# Tuning a minibinder against malonate decarboxylase subunit delta

Target, the delta subunit of Acidocella malonate decarboxylase: MEQFQIRIEPARPAPGGRRLASLGVNASGNLELLVERSLPPGEAVFDIATAATGFRDLWEAVISDLCARLPVGGLHFSINDGGARPDVVGLRLMQGAALMEQPA

Starting design, a 64-residue minibinder: GRTELLYTIIYYDEDTGETYIIRYYVYIDDDGNEHYFFAIIDENGDVHYFTLFKKYVDYVLANQ

In silico complex, binder last:
């Protein structure tokens, strides 16, 4: 069990107006994600609680690639991970960012 | 250099009802260095690339 935070600054401001979205489930091989529009528009924060220890470099790489491709500034991602594969991690983060692009 | 497809997963996401194509690749540069990545292809055909490390590729493929 590990907990850590990854902060991305600068980040391109996330479009849309949705304030809160949740998806997924904290179960083996999956993760639960809550996304909040609660930060200044130039930064994004990822709070990670994971069942798998020693994977911080993977989270940093996936999150860095996500933020290079998608505008997520202003968004705070809270993650409860049950040991998801790298592809599921990437997918859940993409899905969360996409939900937040919806109108308020 | 050359890109080699390692594996394709058709992932049905029961939480959303959406289907994704996930592809794992290695790019082998002219010096023989290996650069791993994966792509998620959504239902609209949009492609999202992510960096991966060899140690995690071995883990993913061993658990197929």
């Amino acid at each position: 069990m590990e907990q850590f935070q990854i902060r991305i600054e600068p980040a391109r401001p996330a479009p849309g107006g949705r304030r809160l979205a949740s998806l997924g489930v904290n179960a083996s091989g999956n993760l639960e994600l809550l996304v909040e529009r609660s930060l200044p528009p130039g930064e994004a924060v990822f709070d990670i609680a994971t069942a798998a220890t020693g994977f911080r470099d993977l989270w940093e790489a996936v999150i860095s690639d996500l933020c290079a491709r998608l505008p997520v500034g202003g968004l705070h991602f809270s993650i409860n991970d049950g040991g998801a594969r790298p592809d599921v991690v990437g997918l859940r983060l993409m899905q969360g960012a996409a939900l937040m692009e919806q109108p308020a | 250099g050359r890109t080699e497809l390692l594996y394709t997963i058709i992932y049905y996401d029961e939480d959303t009802g959406e289907t994704y194509i996930i592809r794992y690749y290695v790019y082998i540069d002219d010096d023989g260095n290996e650069h791993y990545f994966f792509a998620i292809i959504d239902e609209n055909g949009d492609v999202h690339y992510f960096t991966l490390f060899k140690k995690y590729v071995d883990y993913v493929l061993a658990n197929q």

The site is mainly helical. One target stretch runs from Asp57 to Arg69 and includes the hydrophobic Leu58, Val62 and Leu66. Another runs from Pro86 to Gln95, with Gly90, Leu91 and Met94 alongside the charged Asp87 and Arg92. The binder meets them with four strands, their loops and a helix.

All structures and outcomes here are computed, and none has been checked by experiment. Each step mutates the working design, meaning the best so far, and is compared with it.

## Step 1: Lys55Asp

Lys55, in the binder's helix, forms a salt bridge with target Asp57. With aspartate there, the design ranks far lower, and no reliable binding arrangement emerges. The mutation turns an attractive pair into neighboring negative charges, which probably repel.

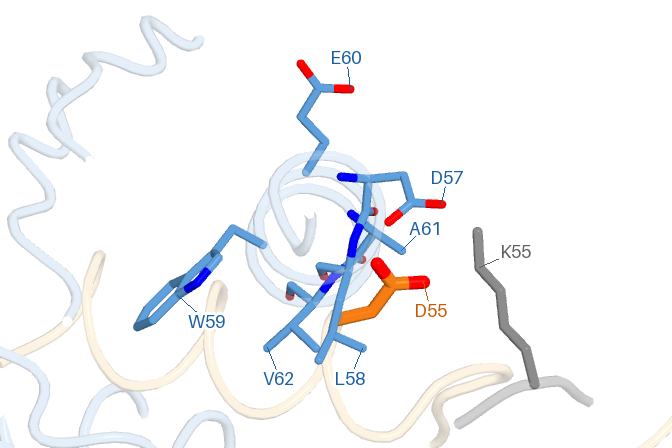
Lys55Asp overlaid on the earlier pose near target Asp57, Leu58 and Ala61, with the old side chain gray, the new one orange and target residues blue. Throughout, dashed lines are the polar contacts of just the one model drawn; the description keeps to bonds found in a majority of the models.

## Step 2: Tyr49Glu/Phe50Met

Both positions lie on the binder's fourth strand. Tyr49 hydrogen-bonds through its backbone to target Arg69, while Phe50 rests against target Val62, Leu66, Gly90 and Met94.

The modelled interaction gets weaker, and the binder's placement becomes uncertain. Flexible methionine may fill this hydrophobic patch less well than a ring, but glutamate could also unsettle the strand.

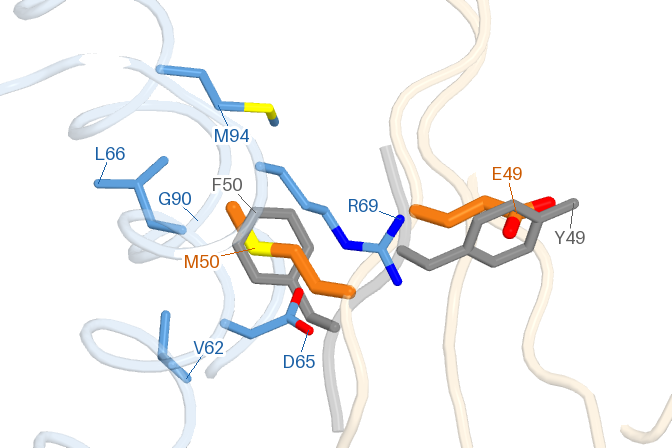
Tyr49Glu/Phe50Met beside target Val62, Leu66, Arg69, Gly90 and Met94.

## Step 3: Phe50Trp

Here binder Phe50 changes alone, at its spot between the target's Val62/Leu66 and Gly90/Met94 surfaces. The mutation is predicted to stabilize the complex substantially.

Tryptophan keeps those partners and also reaches target Asp65 and Arg69. Elsewhere, binder Ile9, Ile40 and His48 pick up target Arg85, Asp87 and Arg69, respectively, although binder Tyr20 loses its hydrogen bond to target Gln95. The larger ring likely fills spare room, some of it left by Gly90's lack of a side chain. Trp50 joins the working design.

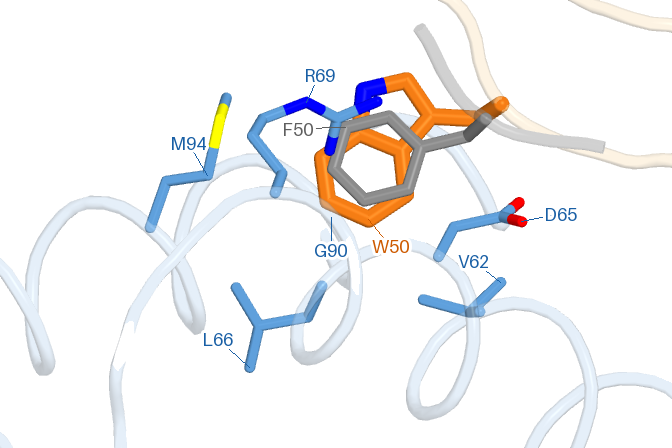
Phe50Trp among target Val62, Asp65, Leu66, Arg69, Gly90 and Met94.

## Step 4: Ile40Gln

On the binder's third strand, Ile40 lies against target Asp87, Gly90 and Leu91. The glutamine variant ranks much lower and cannot be docked with confidence. A polar amide is probably a poor substitute for branched hydrocarbon against this largely nonpolar stretch of helix.

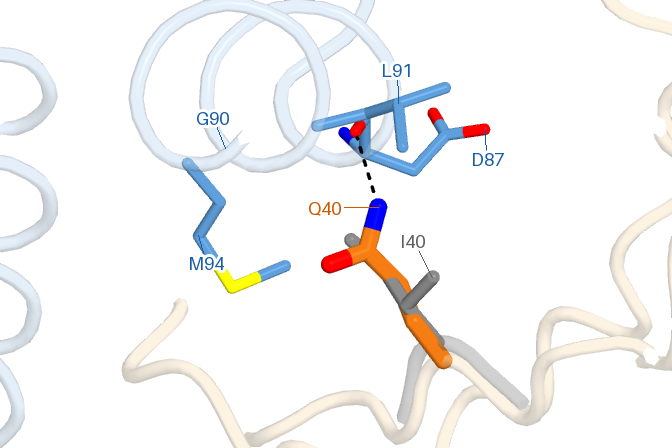
Ile40Gln near target Asp87, Gly90, Leu91 and Met94.

## Step 5: Tyr56Trp

The binder's helical Tyr56 touches target Phe55, Asp57 and Leu58, and hydrogen-bonds to Asp57 and the backbone of target Gly54. Tryptophan makes the modelled interaction far weaker, leaving no dependable pose. It lacks tyrosine's hydroxyl and has a wider ring, so it likely cannot reproduce that combination of shape and hydrogen bonding.

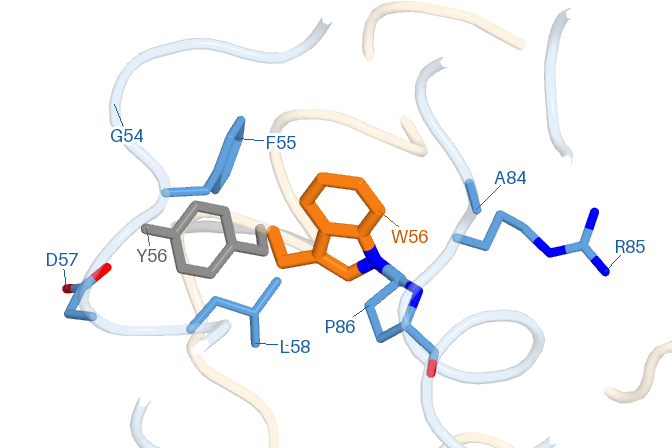
Tyr56Trp with target Gly54, Phe55, Asp57, Leu58 and Pro86.

## Step 6: Phe53Leu

Phe53, in the loop before the binder's helix, covers target Asp57, Leu58 and Ala61. Leucine is predicted to destabilize the complex.

It retains only Asp57, and binder Ile9, His48 and Leu52 slip away from target Arg85, Arg69 and Pro86, respectively. Leucine seems to give up the ring's coverage while offering the acidic neighbor nothing in return.

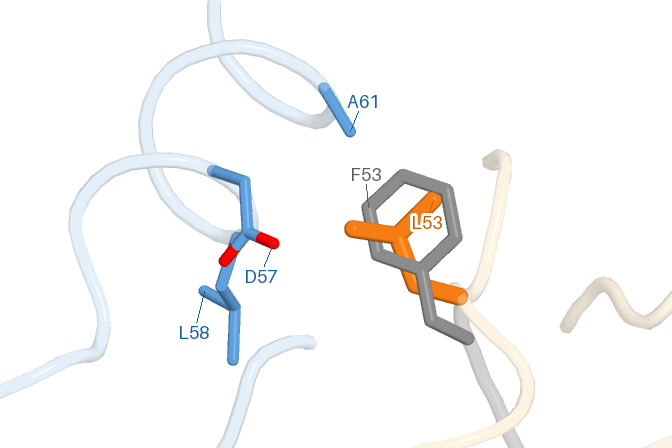
Phe53Leu next to target Asp57, Leu58 and Ala61.

## Step 7: His48Lys

His48, on the binder's fourth strand, contacts target Arg69 and Met94. Lysine sends the design far down the ranking, with no trustworthy placement on the target. A long, positively charged side chain beside Arg69 plausibly brings repulsion.

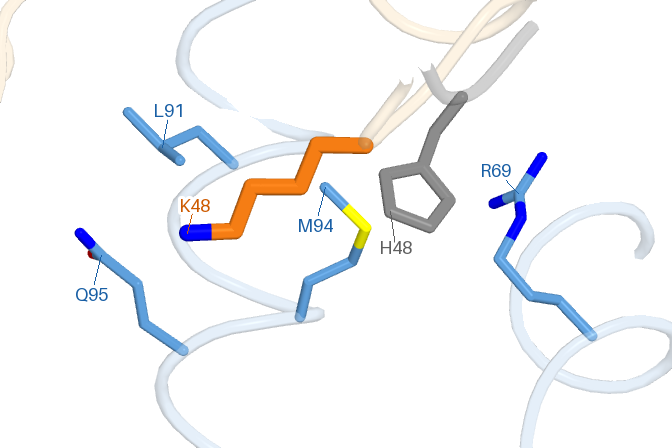
His48Lys overlaid on the earlier pose, near target Arg69 and Met94.

## Step 8: Asp13Tyr/Phe38Met

Asp13, on the binder's first strand, makes a salt bridge with target Arg92 and a hydrogen bond with target Gln95. Phe38, on the third strand, sits against target Pro86 and Asp87.

Together the mutations greatly weaken the modelled interaction, and the pose is left unresolved. Losing the charge pair or the flat ring could each explain this, and their effects cannot be separated here.

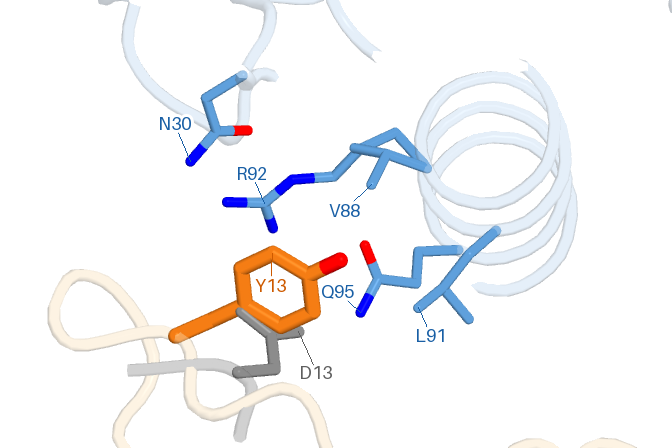
Asp13Tyr near target Leu91, Arg92 and Gln95.

## Step 9: Asp15Lys

From a binder loop, Asp15 also forms a salt bridge with target Arg92. Reversing its charge is predicted to destabilize the complex severely.

Lysine only grazes target Gly24, and binder Tyr11 loses touch with target Val88. Arg92 appears to favor acidic partners and would be expected to push a lysine away.

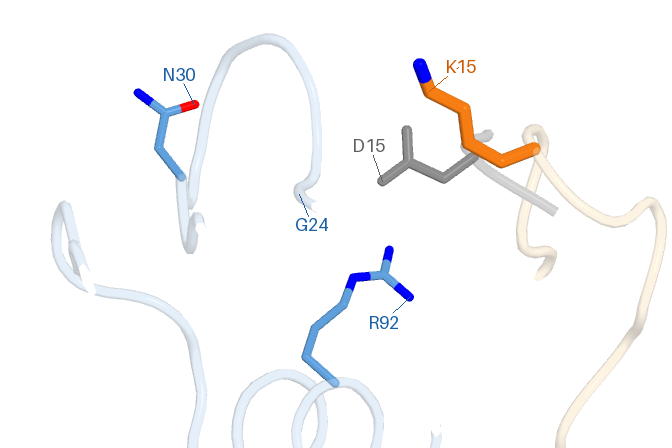
Asp15Lys with target Gly24, Asn30 and Arg92.

## Step 10: Phe38Arg

This time binder Phe38, which lies over target Pro86 and Asp87, is the only change. The variant ranks far lower and has no convincing bound arrangement. Although arginine could in principle pair with Asp87, it sacrifices an aromatic face suited to proline and brings positive charge near target Arg85. Either might outweigh that pairing.

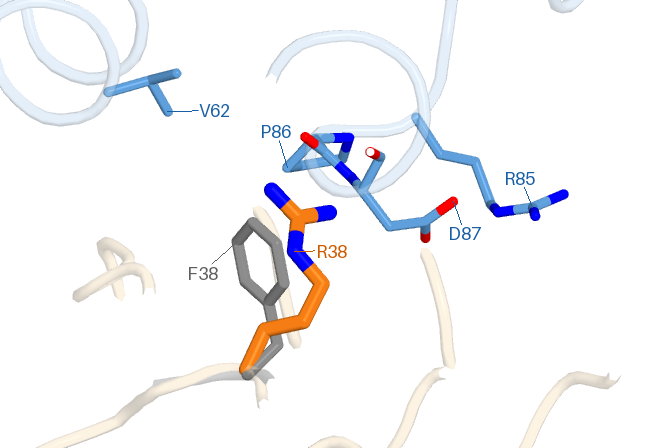
Phe38Arg overlaid on the earlier pose, by target Arg85, Pro86 and Asp87.

## Step 11: Val47Thr/His48Ser

On the binder's fourth strand, Val47 has no consistent target contact, while His48 touches target Arg69 and Met94. With both replaced, the modelled interaction gets stronger.

Serine keeps histidine's partners, and Thr47 makes a backbone hydrogen bond to Arg69. Binder Tyr49 gives up its own bond to that arginine, binder Trp50 loses contact with it, and binder Leu52 gains target Leu58. Small polar residues may let Arg69 settle differently along the strand, though neither mutation can be credited alone. Both are carried forward.

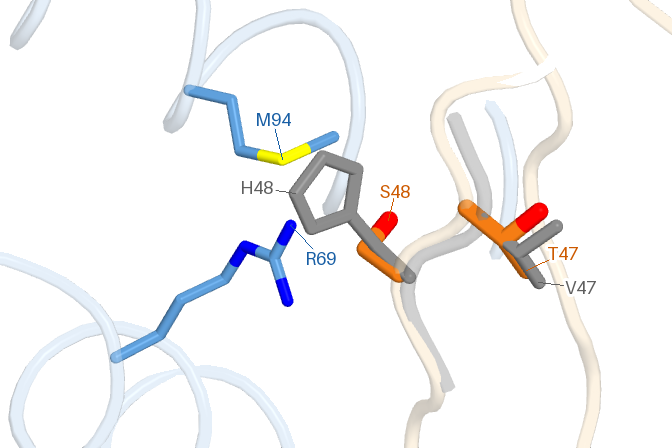
Val47Thr/His48Ser beside target Arg69 and Met94.

## Step 12: Phe53Ile

Binder Phe53 still spans target Asp57, Leu58 and Ala61. With isoleucine in its place, the design ranks lower.

The new residue reaches Asp57 and Leu58 but misses Ala61, and binder Leu52 loses target Leu58. Like leucine, it probably covers less surface without adding any polar interaction to compensate.

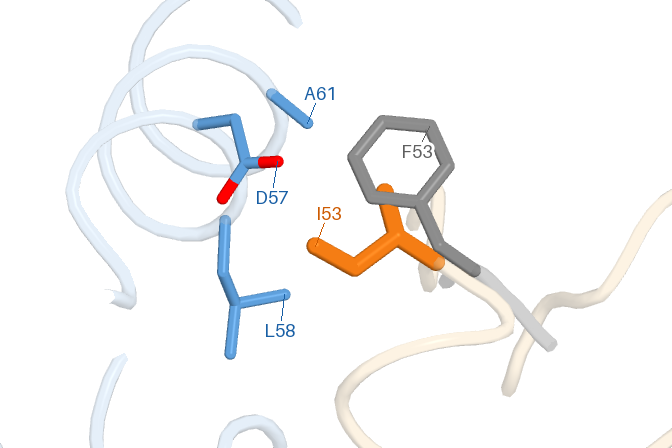
Phe53Ile against target Asp57, Leu58 and Ala61.

## Step 13: Leu52Ile

Leu52, on the binder's fourth strand, touches target Leu58 and Pro86. Switching to its isomer is predicted to destabilize the complex.

Isoleucine keeps both partners, but its neighbors suffer: binder Thr51 loses target Ala61, and binder Phe53 loses target Leu58 and Ala61. Branching closer to the backbone may nudge this segment out of position.

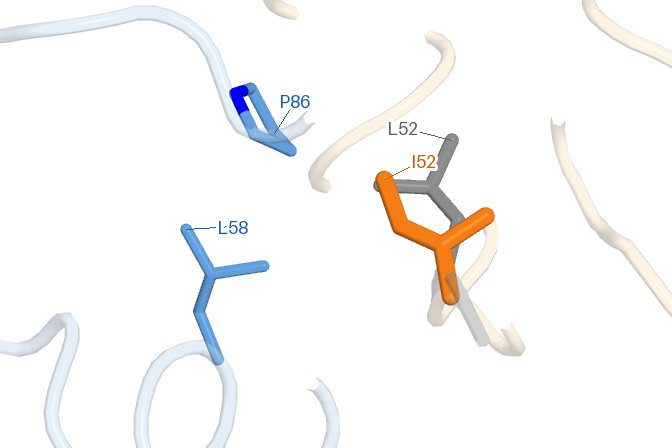
Leu52Ile with target Leu58 and Pro86.

## Step 14: Ser48Glu/Val60Ile

Binder Ser48 contacts target Arg69 and Met94, and Val60, in the binder's helix, contacts target Pro86. The modelled interaction becomes much weaker with this pair.

Glutamate forms a salt bridge with Arg69 but leaves Met94, while isoleucine adds target Arg85. Binder Tyr49 and Trp50 regain Arg69, Thr47 loses its bond to it, and binder Ile40 loses target Gly90 and Met94. The lost hydrophobic packing may cost more than the salt bridge supplies, though either mutation could be responsible.

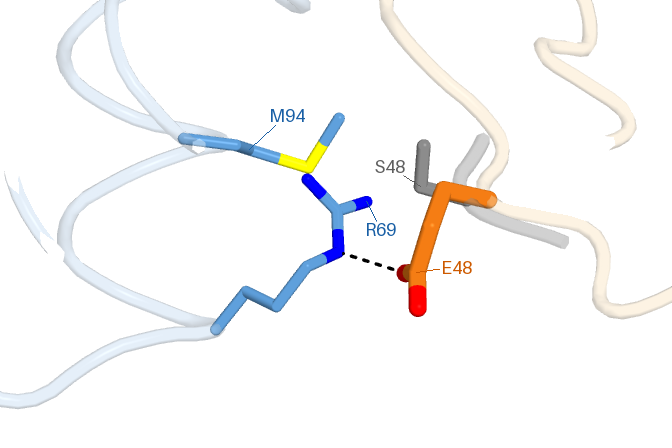
Ser48Glu near target Arg69 and Met94.

## Step 15: Phe53Lys

The binder's Phe53 ring, lying across target Asp57, Leu58 and Ala61, now gives way to lysine. This variant ranks higher.

Lys53 drops the hydrophobic contacts and forms a salt bridge with Asp57. Binder Lys55 loses its bridge to the same residue, and binder Thr51 loses target Ala61. Unlike leucine or isoleucine, lysine offers a complementary charge in exchange for the ring, and position 53 may be the better place from which to reach Asp57. The working design takes on Lys53.

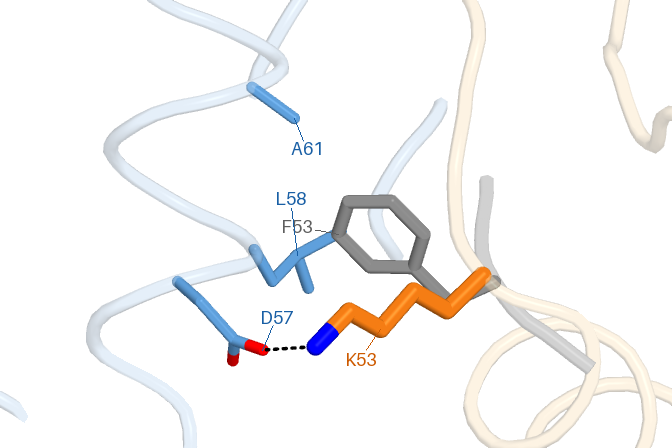
Phe53Lys beside target Asp57, Leu58 and Ala61.

## Step 16: Asp13Gln/Ile40Ser

Binder Asp13 pairs with target Arg92 and hydrogen-bonds to target Gln95, while binder Ile40 covers target Asp87, Gly90, Leu91 and Met94. The combination is predicted to destabilize the complex.

Glutamine keeps the Gln95 bond and touches Arg92 without a salt bridge, and serine merely brushes Leu91. Among other shifts, binder Tyr11 loses a hydrogen bond to Arg92 and binder Tyr20 regains one to Gln95. Both the missing charge and the missing hydrophobic bulk are plausible causes.

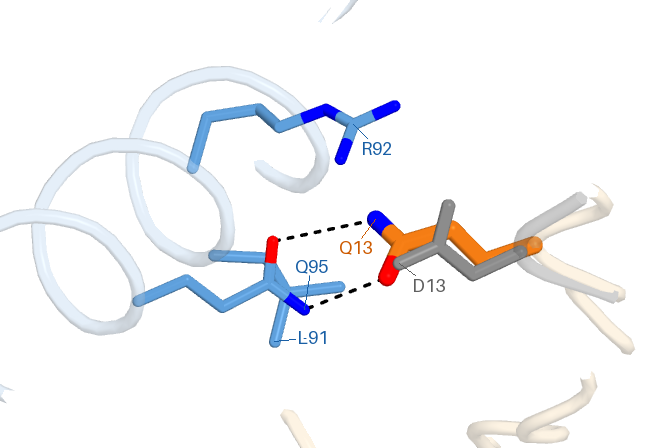
Asp13Gln with target Leu91, Arg92 and Gln95.

## Step 17: Ile9Val/Asp13Glu

On the binder's first strand, Ile9 leans on target Arg85, and Asp13 engages target Arg92 and Gln95. These conservative mutations weaken the modelled interaction.

Valine hardly reaches Arg85. Glutamate keeps the Arg92 salt bridge but loses Gln95, and binder Asp15 no longer pairs with Arg92. Side-chain length may matter at both positions, although the step does not show which matters more.

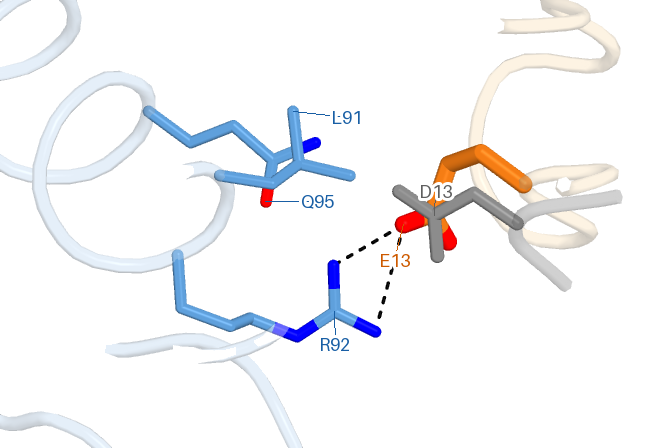
Asp13Glu near target Leu91, Arg92 and Gln95.

## Step 18: Ile9Thr

Binder Ile9, resting against target Arg85, now changes alone. The design ranks far lower.

Threonine makes only marginal contact with Arg85. Being shorter and more polar, it may fail to cover the arginine's hydrocarbon stem, but that small change in contact does not fully explain so large a drop.

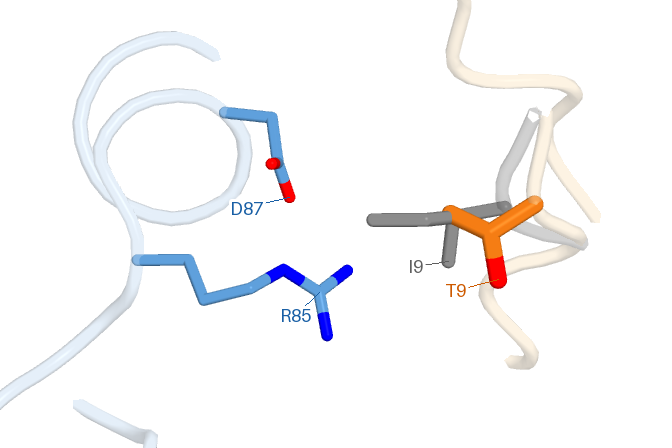
Ile9Thr by target Arg85 and Asp87.

## Step 19: Lys55Tyr/Tyr56Arg

In the binder's helix, Lys55 now only skims target Asp57. Tyr56 contacts target Phe55, Asp57 and Leu58, with hydrogen bonds to Asp57 and the target's Gly54 backbone. The double mutation is predicted to destabilize the complex greatly.

Tyr55 settles against Asp57 and Leu58, but Arg56 finds no lasting partner. Binder Lys53 loses its salt bridge, and binder Leu52 loses target Leu58. A tyrosine one position earlier apparently cannot replace Tyr56's network, though it may also interfere in its own right.

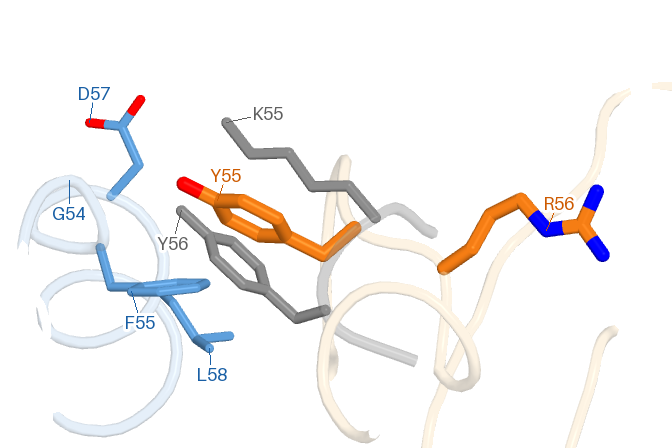
Lys55Tyr/Tyr56Arg near target Gly54, Phe55, Asp57 and Leu58, with the old binder overlaid on the new pose.

## The final design

The best design overall comes from step 15 and carries Val47Thr/His48Ser/Phe50Trp/Phe53Lys. It ranks far higher than the starting design, and its interface is predicted with confidence.

Final sequence: GRTELLYTIIYYDEDTGETYIIRYYVYIDDDGNEHYFFAIIDENGDTSYWTLKKKYVDYVLANQ

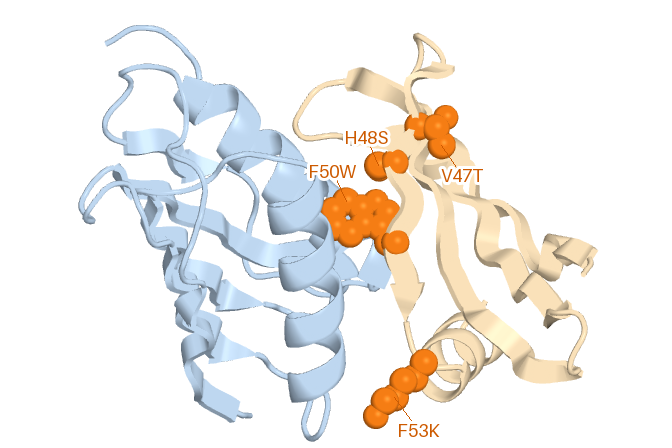
The whole final complex, with the target pale blue, the binder pale orange and the side chains that differ from the start as orange spheres.

## What this target wants from a binder

The predictions favor a hydrophobic center. Binder position 50 does best with tryptophan, spanning target Val62, Leu66, Gly90 and Met94. Around it, they favor Ile40 against the target's Gly90 and Leu91, Phe38 over target Pro86, Leu52 between target Leu58 and Pro86, and Ile9 along target Arg85. Binder Tyr56 supplies both a ring and hydrogen bonds at the target's Gly54 to Leu58 corner.

At the edges, the predictions favor well-placed complementary charges: binder Asp13 and Asp15 for target Arg92, and binder Lys53 for target Asp57. Near target Arg69, the small, neutral Thr47/Ser48 pair is preferred. Binder Tyr11, Tyr20, Ile22, Tyr24 and Thr51 also contact the target, but no step tests them.

The changes to avoid, by these predictions, are like charges facing the target's Asp57, Arg69 or Arg92, polar replacements at binder positions 9, 38 and 40, and smaller aliphatic residues at 53. Even a similar side chain or an added salt bridge can accompany a weaker modelled interaction when neighboring contacts are lost.